Substitutions in a nanobody designed against a thermostable hemolysin

The target was a thermostable hemolysin from Alteromonadales, or possibly one domain of it, and the binder was a 119-residue nanobody. All structures and outcomes described here were predicted by computation, and none was measured.

Target sequence: MQLLTSSGTIYTVGKGSEEYKSLAKLVSESYLSIHKAHIEPTPDEFVAMQVSNFSKEDFAGAYGVTYPKFGSLFSEKYIDHSIEMIASEFAGTEIVRSQICEIGSFSSFGYKTAAYKLLETLPQILWSKGMKFTLVTLTPVVEKIINKLGYIYHPIGVADISKLPMEQRHKWGSYYDHRPTVFLVDILASAQSTLPLQFGRFNIDVIKINEPVSQKLLSAA

Starting nanobody: QVQLVESGGGLVQAGGSLRLSCTASGRDFEILPTAWFRQAPGKEREFLATVFGSRDSKYYMDSVKGRFTISRDKGKNTVYLQMDSLKPEDTAVYYCTANLGNGRGNRYWGQGTQVTVSS

Predicted starting complex, target first:
Amino acid sequence: MQLLTSSGTIYTVGKGSEEYKSLAKLVSESYLSIHKAHIEPTPDEFVAMQVSNFSKEDFAGAYGVTYPKFGSLFSEKYIDHSIEMIASEFAGTEIVRSQICEIGSFSSFGYKTAAYKLLETLPQILWSKGMKFTLVTLTPVVEKIINKLGYIYHPIGVADISKLPMEQRHKWGSYYDHRPTVFLVDILASAQSTLPLQFGRFNIDVIKINEPVSQKLLSAA
Amino acid sequence: QVQLVESGGGLVQAGGSLRLSCTASGRDFEILPTAWFRQAPGKEREFLATVFGSRDSKYYMDSVKGRFTISRDKGKNTVYLQMDSLKPEDTAVYYCTANLGNGRGNRYWGQGTQVTVSS
Repeated sequence: MQLLTSSGTIYTVGKGSEEYKSLAKLVSESYLSIHKAHIEPTPDEFVAMQVSNFSKEDFAGAYGVTYPKFGSLFSEKYIDHSIEMIASEFAGTEIVRSQICEIGSFSSFGYKTAAYKLLETLPQILWSKGMKFTLVTLTPVVEKIINKLGYIYHPIGVADISKLPMEQRHKWGSYYDHRPTVFLVDILASAQSTLPLQFGRFNIDVIKINEPVSQKLLSAA
Repeated sequence: QVQLVESGGGLVQAGGSLRLSCTASGRDFEILPTAWFRQAPGKEREFLATVFGSRDSKYYMDSVKGRFTISRDKGKNTVYLQMDSLKPEDTAVYYCTANLGNGRGNRYWGQGTQVTVSS
């Protein structure tokens, strides 16, 4: 029995590359399609999954990573307390701001498998970047997925559209109708839960992959 | 095996009060519930309130701030939600949630308790 497989590599895409521009456009198109939202994502970098589908390389999904270098993270506008203090209370030790990133712009671009594979690898990838916690704002659908994957996460608030500047509220379409919840994710604890799921299944690659791999992937599966 | 049991729901008139309780039980460890969510008919489950940390820091959804109070009794593995000035819009199934162990394990959800606010 021959199985048609699509396999992929997950890697980081920085600002200034053509891939970043393509991913930002795909994310914008995804949010328009799903939520009727007109947003332009500006994360510091994307983590993207790329797959071969016959003779084409396609992005199958991505999420944006934002570091708190010079300002507030987007979801901090929903939270009345210091996210460092909240994270420190959950960790039982001091967590500094540079150890907390934000994940946003999560999209699977029509590939359901990509959503699971990106979320399975997310804690390990962020741990490798020196992160201890990540701030996320999740719809119930994505929250159910990370719960099933064994993420360690804590609800800390609600994404209230009234916290956005009034002129920006219409840009989000139906997104806030889903009552998104703001969570802090414990990255190391989540990586410990998700790492066994990854063993032998994916090649996690933090460098750009440029080659078509259809024949090689079939033999590696 | 972990169980979260909510209680204290029921039928109440608008302007009334209810106190919800959620008690965690399990064989070999202490579990402390930390948050309440609710699910109105035809809607997604949504965050209401959380209590966390050694100082019992508290967060509330804006629409319930001032009317609802979250608290907990660590000795009884119980989280409470005091709901005052109830409105028909508060009609929902109310769920508690907890992490296993010292707050680091998998997240568990209760079965829910119905709150119905009339007129």

The site centred on a target strand running from Ile152 to Val158. Nearby target helices presented Ile86, Glu89, Phe90, Glu143 and Asn147, and loops added the charged Asp80, Asp160 and Arg179. Each trial made substitutions in the best nanobody so far, called the parent sequence.

Trial 1 set p.Pro33Ala and p.Arg107Leu against the parent sequence, and the predicted binding advantage went to the variant. In CDR1, Pro33 had lacked a stable contact, whereas Ala33 rested against target Phe90 and His154. In CDR3, Leu107 kept arginine's packing against target Tyr153 and Pro155, but exchanged a hydrogen bond to the Tyr153 backbone for one from its own backbone to target Asn147. Binder Thr50 and Asn99 also gained hydrogen bonds to the strand. Either substitution could have helped, and both were carried forward.

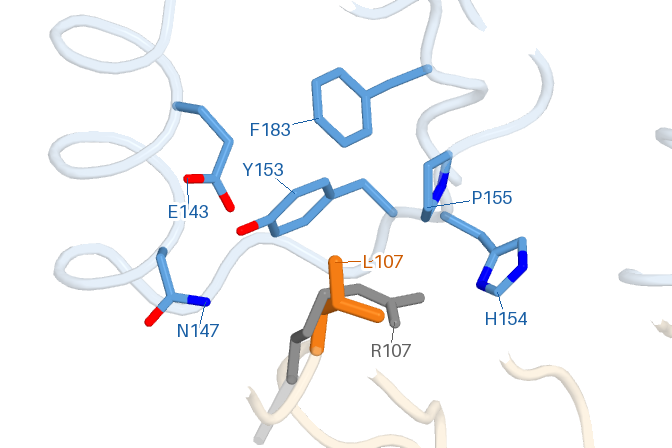
Binder p.Arg107Leu near target Asn147, Tyr153 and Pro155, with the old side chain gray, the new one orange and target residues blue. Only one of the repeated predictions is pictured each time, with dashes for its possible hydrogen bonds; the text goes by what most predictions agree on, which may be fewer bonds.

Trial 2 introduced p.Asn99Ser and p.Arg104Gly; relative to the parent sequence, predicted binding deteriorated. Ser99 still hydrogen-bonded to target His154, but lost asparagine's packing there and its bond to the target Tyr153 backbone. Gly104 gave up a salt bridge to target Asp186. Either loss could have mattered.

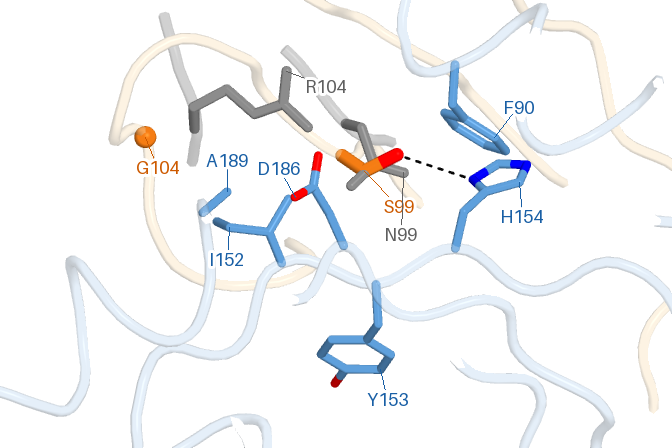
Binder p.Asn99Ser and p.Arg104Gly with target Tyr153, His154 and Asp186.

With the parent sequence as the baseline, p.Gly105Glu and p.Asn106Ser in trial 3 sharply lowered predicted affinity. Glu105, like glycine, only grazed target Ile152, while Ser106 turned a faint contact into a hydrogen bond to the target Tyr151 backbone. Binder Phe37 lost its packing against target Thr181. An unpaired charge or the loss of glycine's flexibility may have outweighed the new bond.

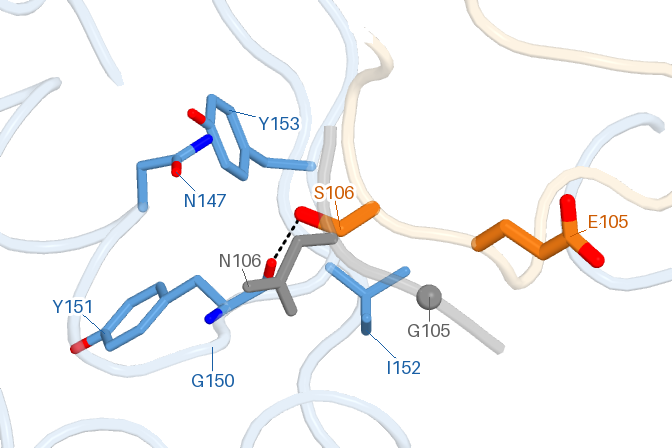
Binder p.Gly105Glu and p.Asn106Ser with target Tyr151 and Ile152.

Trial 4 compared p.Ser57Thr and p.Asn106Arg with the parent sequence, and modelled binding strongly favored the variant. Thr57 in CDR2 leaned on target His81, where serine had made no lasting contact. Asn106 had only skimmed the surface, but Arg106 lay against target Ile152 and hydrogen-bonded to the target Asn147 backbone. Arginine's long stem and polar tip plausibly suited that pairing, although the credit could not be divided. Both were kept.

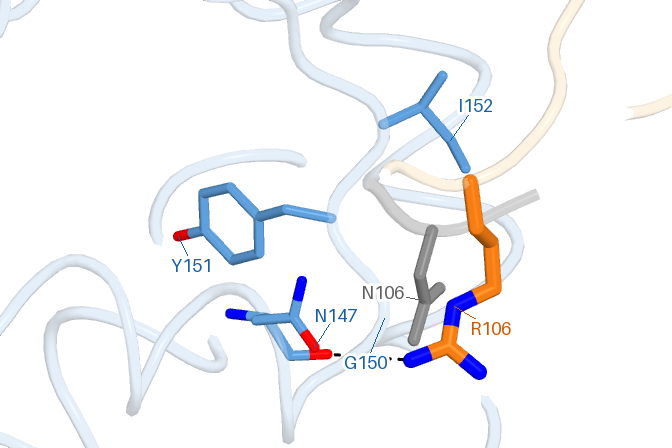
Binder p.Asn106Arg with target Asn147 and Ile152.

Trial 5 brought p.Leu32Ile and p.Asn99Ser; predicted binding fell far below that of the parent sequence. Ile32 newly touched target Phe90, and Ser99 retained the hydrogen bonds to target Tyr153 and His154. Binder Trp109 lost its packing against target Glu143, but the contacts did not readily explain so large a drop.

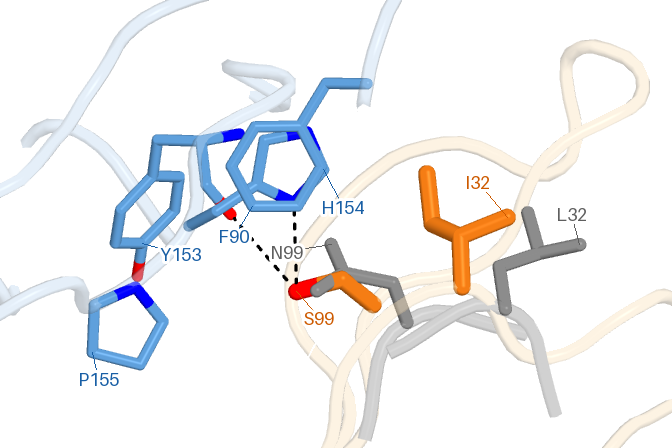
Binder p.Leu32Ile and p.Asn99Ser with target Phe90, Tyr153 and His154.

Against the parent sequence, p.Ala35Phe and p.Phe52Lys in trial 6 greatly reduced computed affinity. Ala35 had brushed target Pro155, and Phe52 had covered target Ile86 and Glu89. The variant could not be placed reliably, so crowding by Phe35 and the loss of aromatic packing at binder position 52 remained conjectures.

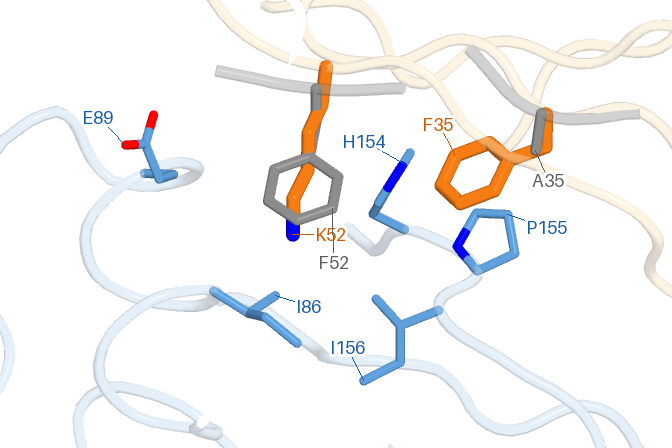
Binder p.Ala35Phe and p.Phe52Lys laid onto the earlier design's pose, with target Ile86, Glu89 and Pro155.

Trial 7 weighed p.Asn99Trp and p.Leu107Phe against the parent sequence, which held a large advantage in predicted binding. Asn99 had hydrogen-bonded to the target strand, and Leu107 had fitted against target Tyr153 and Pro155. No dependable binding geometry emerged, perhaps because the larger rings could not fit so close to the strand.

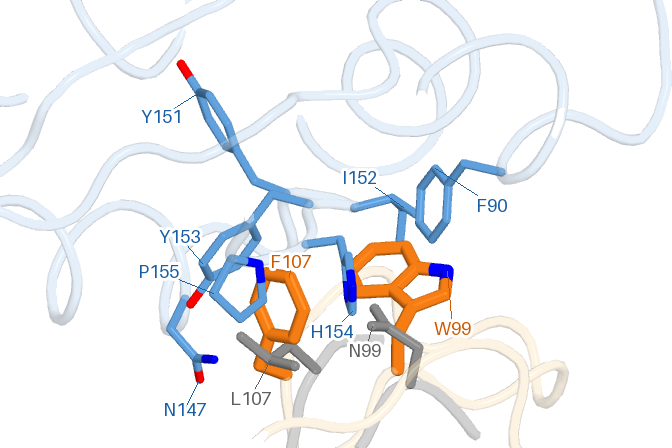
Binder p.Asn99Trp and p.Leu107Phe laid onto the earlier design's pose, with target Tyr153, His154 and Pro155.

Trial 8 introduced p.Thr34Ala and p.Gly101Arg; relative to the parent sequence, predicted binding improved. Before and after, binder residue 34 only grazed target His154, and binder residue 101 had no settled partner. Binder Tyr59 shifted from target Tyr78, Asp80 and Ile156 to target Ile86. The contacts left the gain unexplained. Both substitutions joined the parent sequence.

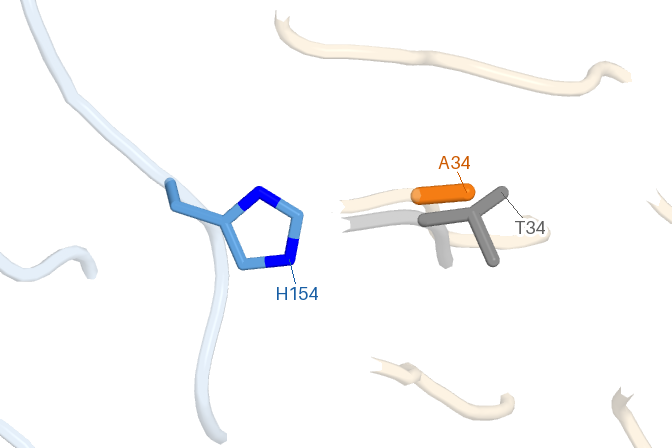
Binder p.Thr34Ala with target His154.

With the parent sequence as the reference, p.Ser54Arg and p.Asp56Gly in trial 9 kept expected affinity at baseline. Neither CDR2 position engaged the target before or after, which probably explained why the change in charge mattered little. Neither substitution was retained.

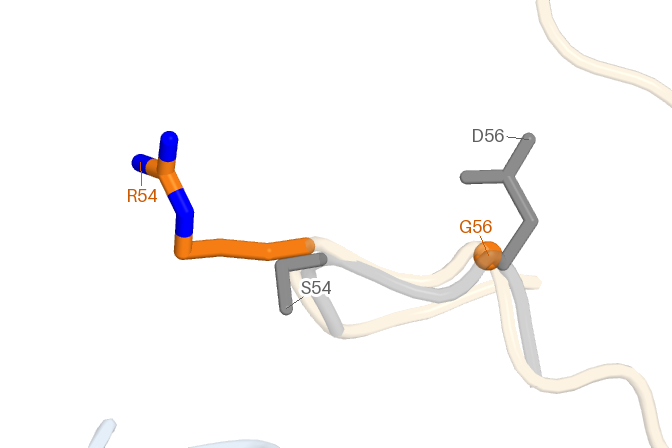
Binder p.Ser54Arg and p.Asp56Gly, with no target residue close enough to draw.

Trial 10 set p.Gly53Trp and p.Asn99Ser against the parent sequence, and the predicted advantage stayed with the parent. Gly53 had lightly touched target Glu89, whereas tryptophan found no stable partner. Ser99 kept the strand hydrogen bonds and packed against target Phe90 and His154. However, binder Arg106 lost its contacts with target Asn147 and Ile152, suggesting a cost elsewhere in CDR3.

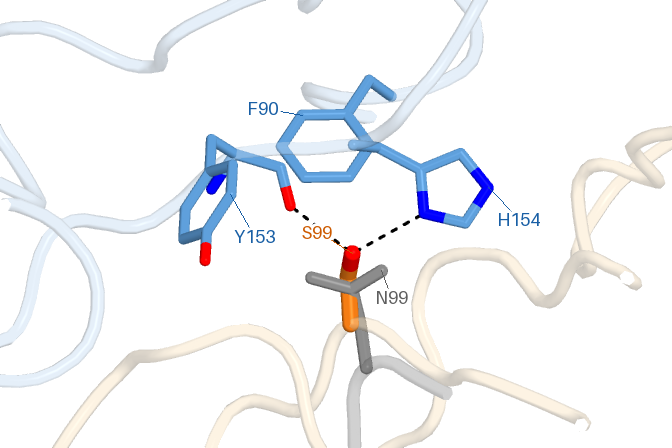
Binder p.Asn99Ser with target Phe90, Tyr153 and His154.

Trial 11 combined p.Leu32Ile and p.Ser54Arg; modelled binding persisted essentially unchanged from the parent sequence. Neither the old nor the new side chains held a contact with the target, so both positions appeared tolerant of these changes. The parent stayed in place.

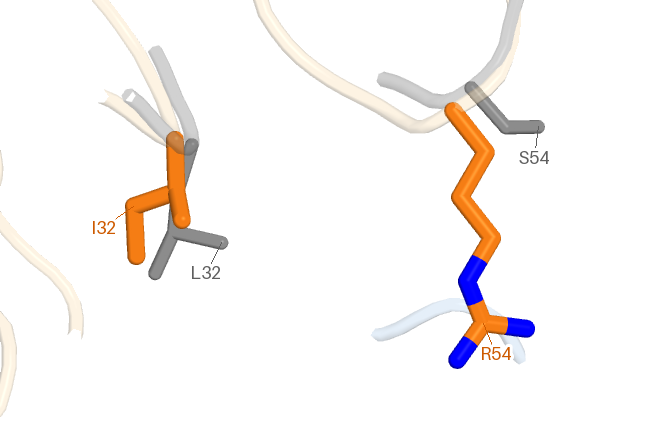
Binder p.Leu32Ile and p.Ser54Arg, with no target residue near enough to show.

Taking the parent sequence as the baseline, p.Leu32Ile and p.Gly53Trp in trial 12 lowered predicted affinity. Ile32 reached target Phe90 and binder Arg55 gained a salt bridge to target Glu89, but Trp53 again lacked a partner. Binder Ala33 left target Phe90, and binder Asn99 and Arg106 lost their hydrogen bonds to target His154 and Asn147, respectively. Since Ile32 had just been tolerated, the bulky tryptophan was the likelier cause.

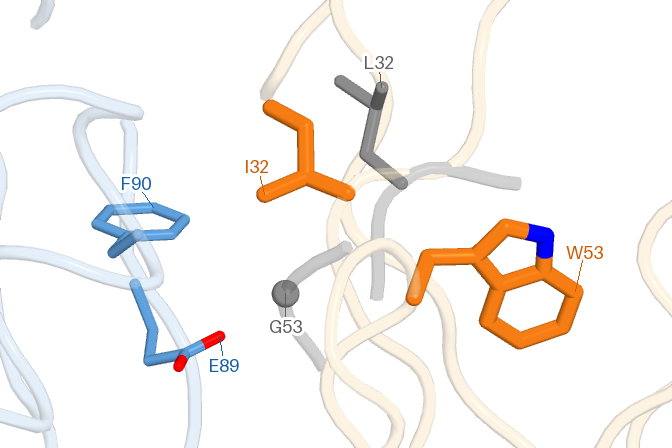
Binder p.Leu32Ile and p.Gly53Trp with target Glu89 and Phe90.

Trial 13 compared p.Leu32Ile and p.Asn99Ser with the current parent sequence, and computed binding heavily favored the parent. Ile32, like leucine, made no lasting contact. Ser99 kept the bond to target His154 but lost the one to the target Tyr153 backbone, possibly reflecting serine's shorter reach.

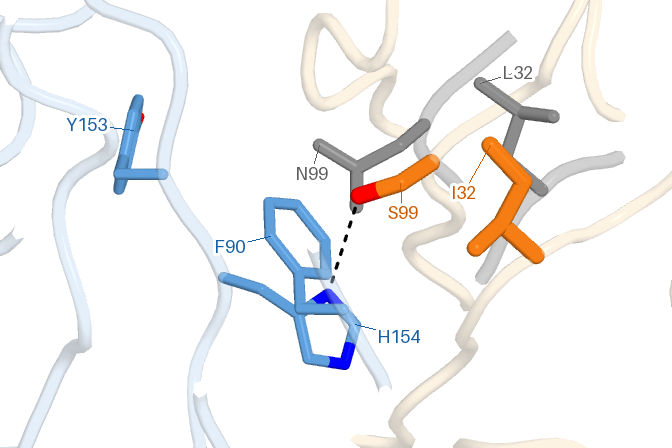
Binder p.Leu32Ile and p.Asn99Ser with target Phe90, Tyr153 and His154.

Trial 14 paired p.Ser54Arg with p.Asn99Ser; relative to the parent sequence, predicted binding deteriorated severely. The backbone of Arg54 gained a hydrogen bond to target Glu89, but Ser99 again missed the target Tyr153 backbone, and binder Met61 came away from target Val158. Arg54 had been tolerated earlier, which pointed to the serine.

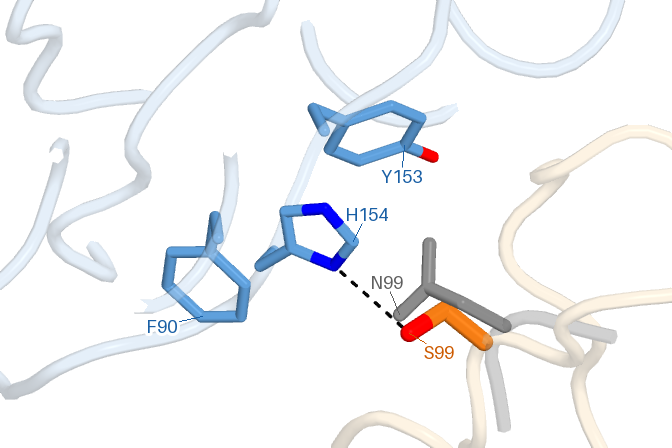
Binder p.Asn99Ser with target Phe90, Tyr153 and His154.

Against the parent sequence, p.Ala34Val and p.Gly105Tyr in trial 15 steeply lowered expected affinity. Ala34 and Gly105 had just brushed target His154 and Ile152, respectively. The variant's placement was too uncertain to assign contacts. These positions may have had little room for larger side chains.

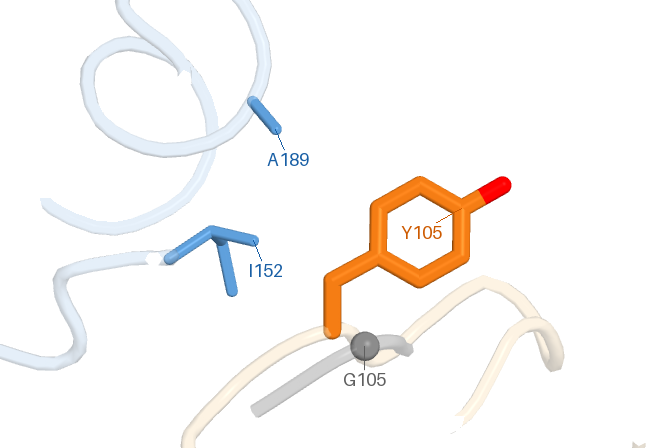
Binder p.Gly105Tyr with target Ile152 and Ala189.

Trial 16 matched p.Leu32Ile and p.Arg104Gly against the parent sequence, and predicted binding was a tie. Binder residue 32 remained unengaged. In this parent, Arg104 no longer bridged to target Asp186 and only skimmed target Ile152 and Ser193, so glycine apparently sacrificed little. Neither substitution was adopted.

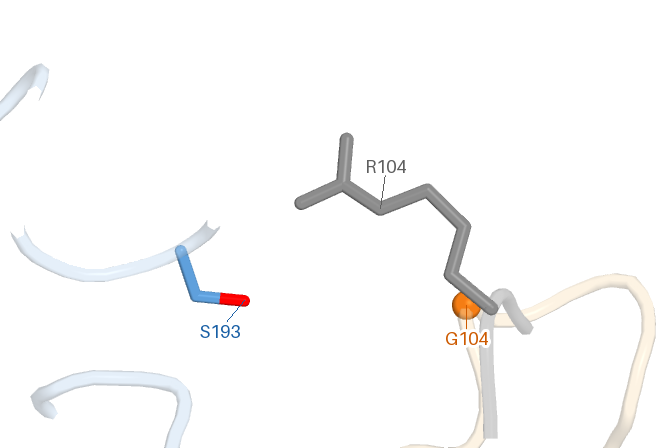
Binder p.Arg104Gly with target Ser193.

Trial 17 introduced p.Thr50Ser and p.Arg104Leu; modelled binding weakened relative to the parent sequence. Ser50 touched target His154 without threonine's hydrogen bond, Leu104 stayed peripheral, and binder Arg106 lost its bond to target Asn147. Threonine's methyl group may have oriented its hydroxyl toward the histidine, though that substitution was not tested alone.

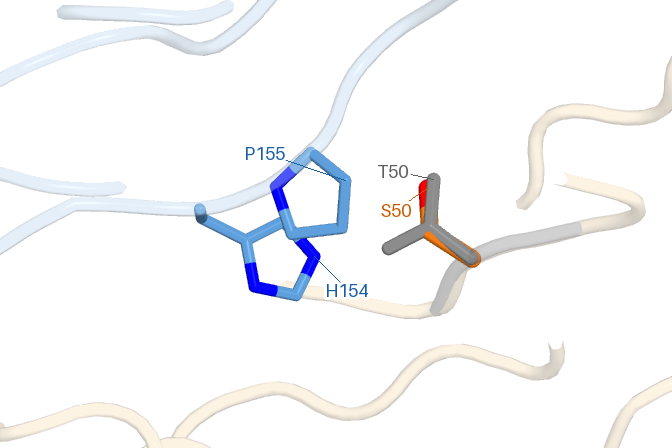
Binder p.Thr50Ser with target His154 and Pro155.

With the parent sequence as the baseline, p.Asn99Ser and p.Arg104Gly in trial 18 greatly lowered predicted affinity. Ser99 lost the bond to the target Tyr153 backbone, and binder Phe37 and Phe47 slipped off target Pro155. Gly104 remained marginal and had been tolerated in trial 16, again implicating the serine.

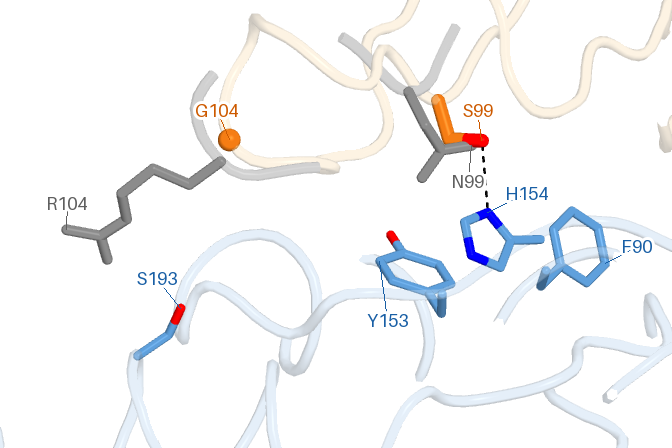
Binder p.Asn99Ser and p.Arg104Gly with target Tyr153, His154 and Ser193.

The best design overall came from trial 8 and carried p.Pro33Ala, p.Thr34Ala, p.Ser57Thr, p.Gly101Arg, p.Asn106Arg and p.Arg107Leu. Its predicted binding was far better than that of the starting nanobody, and its interface was modelled with confidence.

Final nanobody: QVQLVESGGGLVQAGGSLRLSCTASGRDFEILAAAWFRQAPGKEREFLATVFGSRDTKYYMDSVKGRFTISRDKGKNTVYLQMDSLKPEDTAVYYCTANLRNGRGRLYWGQGTQVTVSS

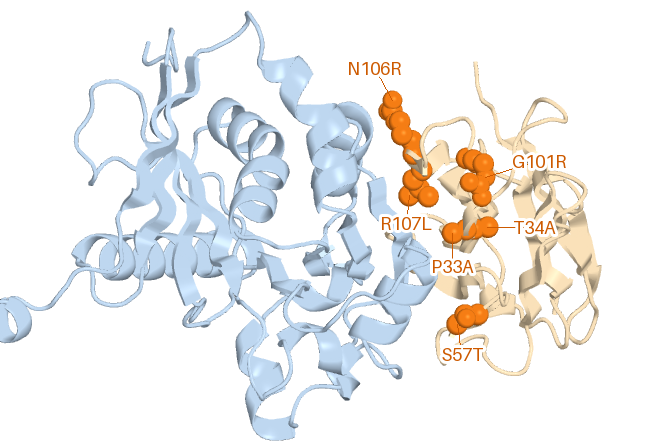
The final complex, with the target pale blue, the binder pale orange and side chains that differ from the start as orange spheres.

The predictions favored a binder that covered the target's nonpolar surface while hydrogen-bonding to its strand. Binder Phe37, Phe47 and Met61 covered target Pro155 through Val158, and binder Leu107 lay against target Tyr153. The binder's small Ala33 and aromatic Phe52 and Tyr59 met the patch around target Ile86 and Phe90, and its long Arg106 reached target Asn147 and Ile152. Salt bridges joined binder Arg45, Glu46, Asp62 and Lys65 to target Glu143, Arg179, Lys163 and Asp80, respectively, although those binder positions were never varied.

At target His154, the predictions favored the binder's polar Thr50 and, most clearly, Asn99. Every variant replacing that asparagine fared worse, even when serine preserved its hydrogen bonds, so those bonds were not the whole explanation. The predictions also favored keeping binder positions 34, 35, 53 and 105 small and avoiding lysine at 52 or phenylalanine at 107, though this evidence came only from paired substitutions. Binder positions 32, 54, 56 and 104 tolerated some change without any predicted gain.